Fitting a minibinder to a MarR-type protein

The surface this binder covers is one face of a long helix, together with a neighbouring loop, on an HTH MarR-type domain-containing protein from Clostridia. The binder has 71 residues and four helices. All structures and shifts in binding here come from computation, not experiment.

Target sequence: MIQDYNAIPVDTLFNQLNEKANEVYKFVMLYSQYMSEQHYYGVGIPINMVEIHTLTAIEENPGITISQLASMWQRTNSALSQTATKLEQKGYIIRRKDPNNARNVQLYATESGQELSVAHKAYDTMNVTQTLQELSRSCTPQQIDNFFYVLHAYIQLLEQDQE

Starting binder, the initial baseline: MSEKEELFLEMEELLKKLFDEETAKLLSAALRKIFGDRATVRVLRAQVNILENMVENGGKYDVEAYLAKYG

Q: Binder helix 2 rests L31 on target A122, and F35 on target V118 and A122. Should we worry about changing L to F at position 31 and F to Y at position 35?

A: No, predicted binding improves, and this mutant becomes the baseline. F31 reaches target M126 as well as A122, while Y35 keeps the old ring's partners. The larger F31 may cover more nonpolar surface, though neither change is tested alone.

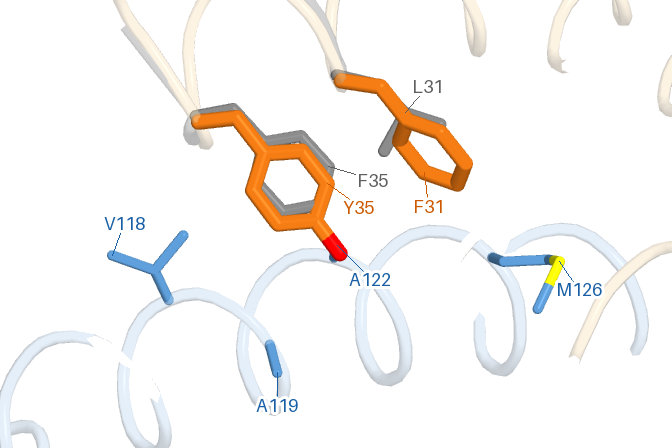
L to F at position 31 and F to Y at position 35 near target V118, A122 and M126, with old side chains gray, new ones orange and target residues blue. Only one of the repeated predictions is pictured each time, with dashes for its possible hydrogen bonds; some don't hold up in repeat predictions, and the text doesn't count them.

Q: In binder helix 3, I50 touches target Y41. Would binding be better or worse after I to F at position 50?

A: Worse, the prediction says. The ring adds target Y40, G42 and Y123, but binder Y61 loses its hydrogen bond to the target's Y40 backbone, and binder A46 and L67 lose contacts. The extra bulk probably displaces its neighbours.

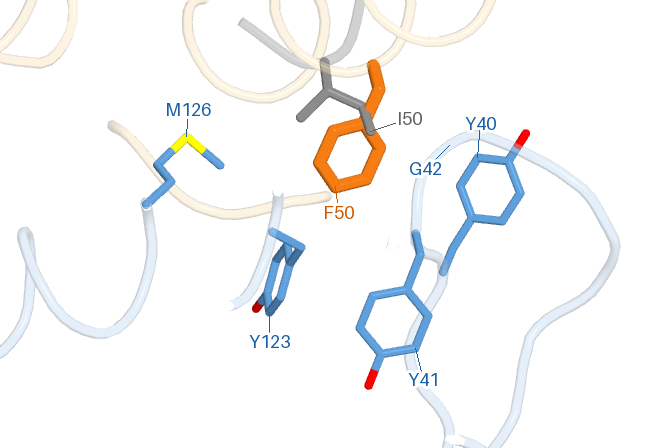
I to F at position 50, beside target Y40, Y41, G42 and Y123.

Q: Binder Y35 lies on target V118 and A122, and binder I50 on target Y41. Does Y to W at position 35, with I to Y at position 50, impair binding?

A: Yes, severely, as modelled. W35 trades target A122 for A119, while Y50 spreads over the target loop and hydrogen-bonds to its backbone. Binder F31 and I34 each lose a contact, suggesting that the larger rings unsettle helix 2.

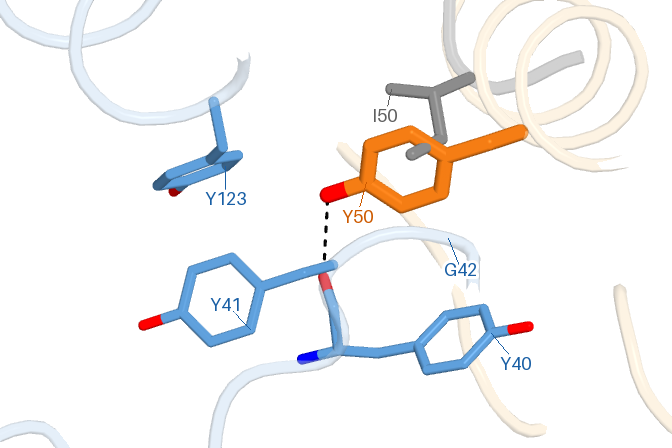
I to Y at position 50, beside target Y40, Y41, G42 and Y123.

Q: Y66 and L67, in binder helix 4, both meet target Y40. What would you anticipate from Y to L at position 66 and L to I at position 67?

A: A predicted decline. Both still touch Y40, and I67 adds target P46, so the contacts offer little explanation. Losing a ring or placing a beta-branched residue in a helix might be the cost.

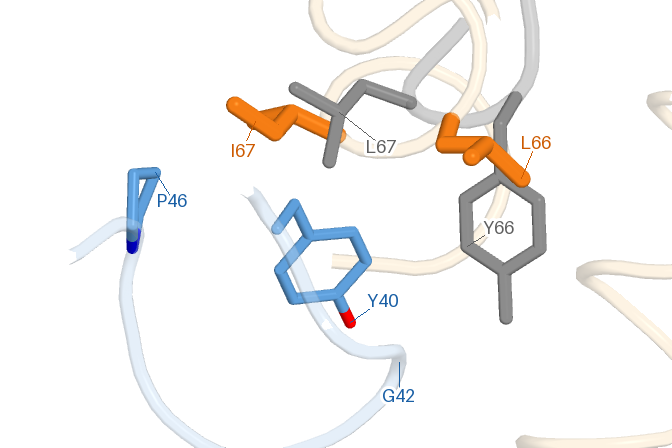
Y to L at position 66 and L to I at position 67, near target Y40 and P46.

Q: Binder L67 sits against target Y40. If the baseline acquires L to E at position 67, which way does binding move?

A: Downward, by the prediction. E67 only grazes target Y40 and P46. A charged carboxylate is probably a poor replacement for leucine against an aromatic ring.

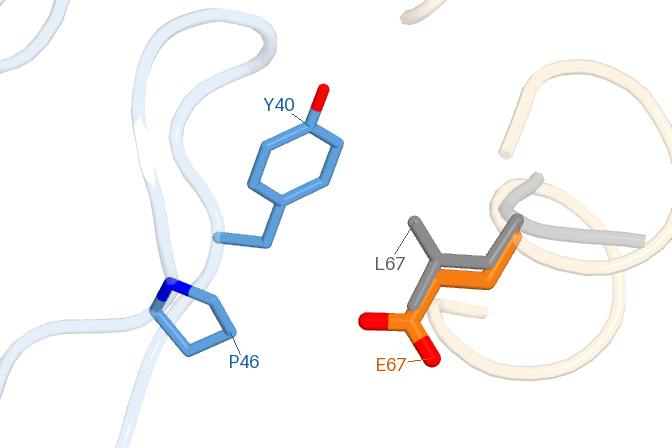
L to E at position 67, near target Y40 and P46.

Q: Binder Y35 covers target V118 and A122. Is Y to K at position 35 cause for concern?

A: Yes, binding is predicted to worsen greatly. K35 holds only V118, and binder I34 slips off that residue. Lysine likely fails because it brings a charge and no flat face to a nonpolar patch.

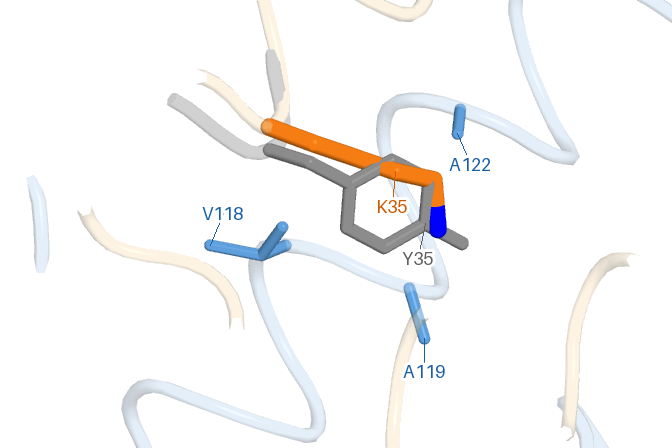
Y to K at position 35, facing target V118, A119 and A122.

Q: From a binder loop, F19 touches target M126, T129 and Q130, while binder Y35 touches V118 and A122. Is binding better or worse with F to W at position 19 and Y to M at position 35?

A: Worse, in the model. Both keep their partners, and W19 adds a hydrogen bond to target Q133. Binder I34 again leaves target V118, but the contacts do not settle which change is responsible.

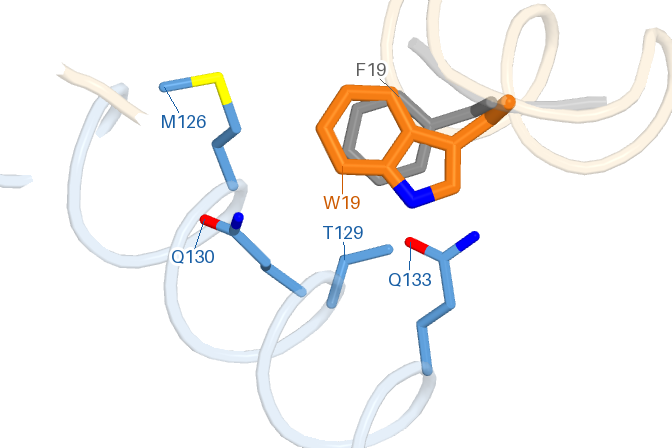
F to W at position 19, beside target M126, T129, Q130 and Q133.

Q: Binder F19 lies across target M126, T129 and Q130, and binder Y66 meets target Y40. Does F to L at position 19, with Y to N at position 66, impair binding?

A: Yes, predicted binding weakens. L19 retains only T129, and N66 hardly reaches Y40. The smaller side chains probably leave both patches less well covered.

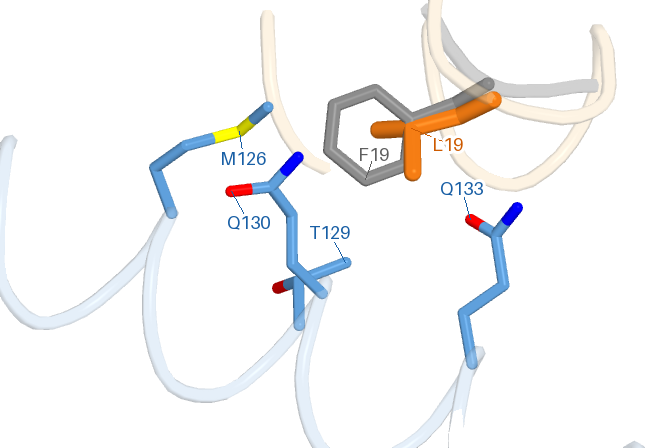
F to L at position 19, beside target M126, T129, Q130 and Q133.

Q: Binder A30 just brushes target T125. Binder Y61, in a loop, hydrogen-bonds to the target's Y40 backbone and leans on Y123. What would you expect from A to V at position 30 and Y to E at position 61?

A: A drop in computed binding. V30 settles onto T125, but E61 gives up the hydrogen bond and most of the packing, and binder L67 leaves target Y40. Losing this bridge between target loop and helix plausibly outweighs the gain.

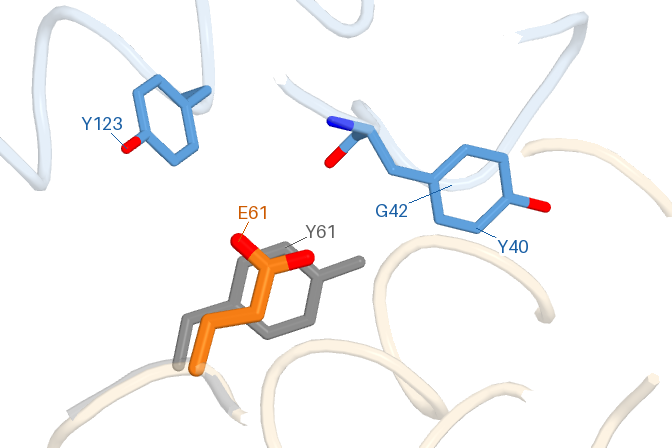
Y to E at position 61, near target Y40, G42 and Y123.

Q: Q47, in binder helix 3, has only glancing contact with target A122. Where does Q to M at position 47 take binding?

A: Upward, as predicted, and this mutant becomes the baseline. M47 nestles against target A122 and Y123, and binder I50 now reaches Y123 too. A flexible nonpolar chain seems to suit this spot better than a polar amide.

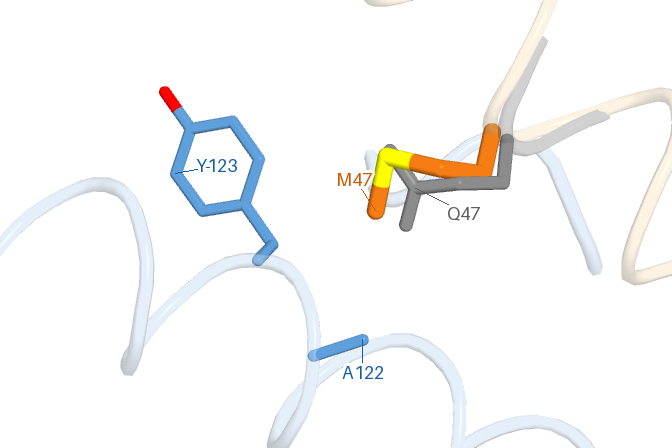
Q to M at position 47, beside target A122 and Y123.

Q: L15, in binder helix 1, skims target M126, while L51, in helix 3, presses on it. Should we worry about L to F at position 15 and L to A at position 51?

A: No, predicted binding stays about the same, and the baseline is kept. F15 takes up contact with M126 as A51 largely lets go, so one change may compensate for the other.

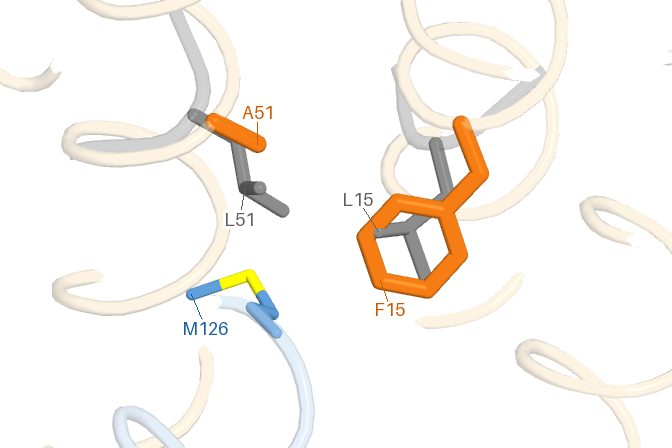
L to F at position 15 and L to A at position 51, around target M126.

Q: Binder T40, in a loop, hydrogen-bonds to target E115, and binder R42, in helix 3, forms a salt bridge with it. Is binding better or worse after T to K at position 40 and R to H at position 42?

A: Better, the model indicates, making this mutant the baseline. K40 forms a salt bridge with target E111, and H42 hydrogen-bonds to E115. Giving each glutamate its own partner may be the advantage, though the changes are only tested together.

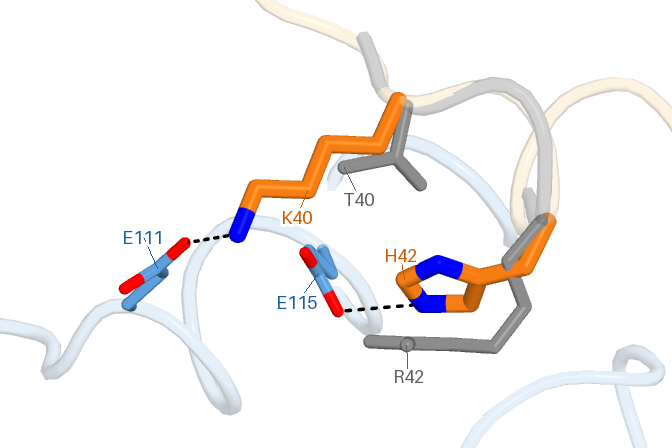
T to K at position 40 and R to H at position 42, facing target E111 and E115.

Q: L27, in binder helix 2, covers target T125, M126 and T129, and binder I50 touches target Y41 and Y123. Does L to S at position 27, with I to V at position 50, impair binding?

A: Yes, the predicted loss is large. S27 only grazes T129, V50 loses Y41, and binder L51 comes off M126. Shortening both side chains probably leaves gaps in the nonpolar core of the interface.

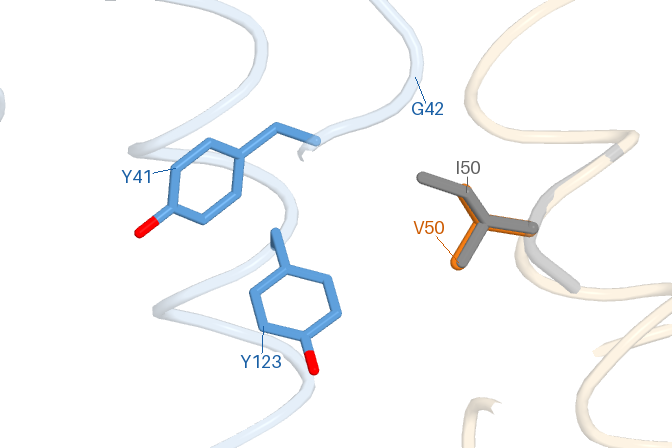
I to V at position 50, near target Y41, G42 and Y123.

Q: Binder R38, in a loop, rests on target Q114, and binder L67 on target Y40. What would you anticipate from R to P at position 38 and L to V at position 67?

A: Weaker predicted binding. P38 makes no lasting contact with the target, while V67 stays on Y40. Proline may also constrain the loop, and valine is less comfortable in a helix than leucine, so either could contribute.

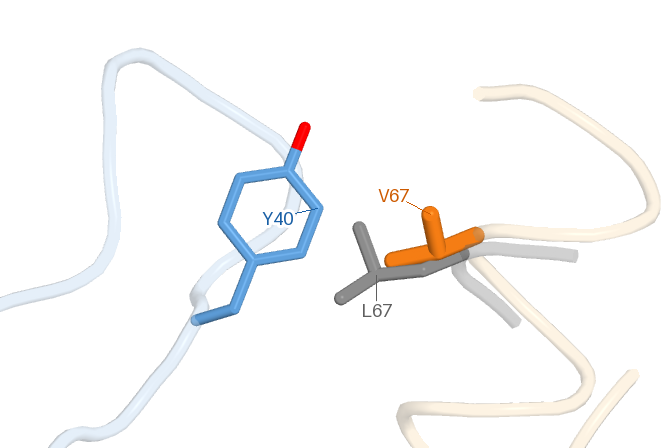
L to V at position 67, beside target Y40.

Q: Binder Y35 spans target V118 and A122. Suppose the baseline acquires Y to I at position 35: which way does binding go?

A: Downward, in the prediction. I35 touches only V118, and binder M47 loses target Y123. Being nonpolar is apparently not enough here, perhaps because isoleucine lacks the ring's reach.

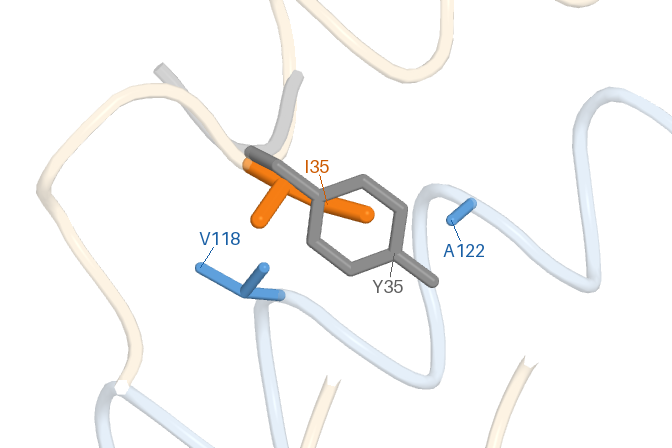
Y to I at position 35, facing target V118 and A122.

Q: I34, in binder helix 2, lies on target K121 and A122, and binder V43, in helix 3, on target E115. Should we be uneasy about I to S at position 34 and V to A at position 43?

A: Yes, modelled binding falls sharply. A43 still meets E115, but S34 merely brushes V118, K121 and A122, and binder M47 loses A122. Thinner packing around A122 is a likely cause, though the two changes are not separated.

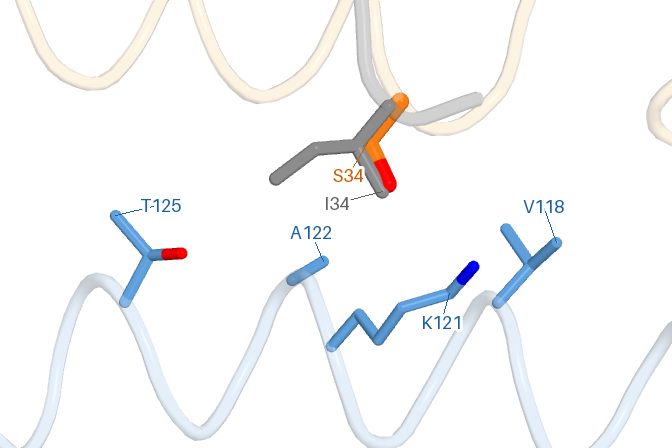
I to S at position 34, near target V118, K121, A122 and T125.

The best design overall carries F31, Y35, K40, H42 and M47. It is predicted to bind far better than the starting binder, and its interface is modelled with confidence.

Final binder: MSEKEELFLEMEELLKKLFDEETAKLLSAAFRKIYGDRAKVHVLRAMVNILENMVENGGKYDVEAYLAKYG

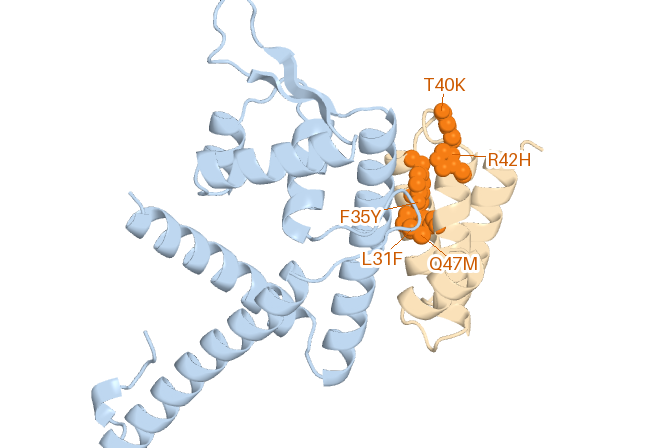
The whole final complex, with the target pale blue, the binder pale orange and side chains that differ from the start as orange spheres.

The predictions favor broad nonpolar cover of the target helix from V118 to Q130, supplied by binder F19, L27, F31, I34, Y35 and M47. Target M126 is also met by binder L51 and M54. Position 35 seems to want a tyrosine-sized ring, and position 47 prefers methionine to glutamine. Against the target loop, the favored set is a medium-sized isoleucine at binder position 50, tyrosines at 61 and 66, and leucine at 67. At the acidic edge, binder K40 and H42 are favored as a pair, facing target E111 and E115.

The predictions argue against charges at binder positions 35 and 67 and a bulky ring at 50. Mutants with serine at 27 or 34, or glutamate at 61, also fare poorly, though each carries a second change. Extra contacts do not guarantee better predicted binding, especially when neighbouring residues lose theirs.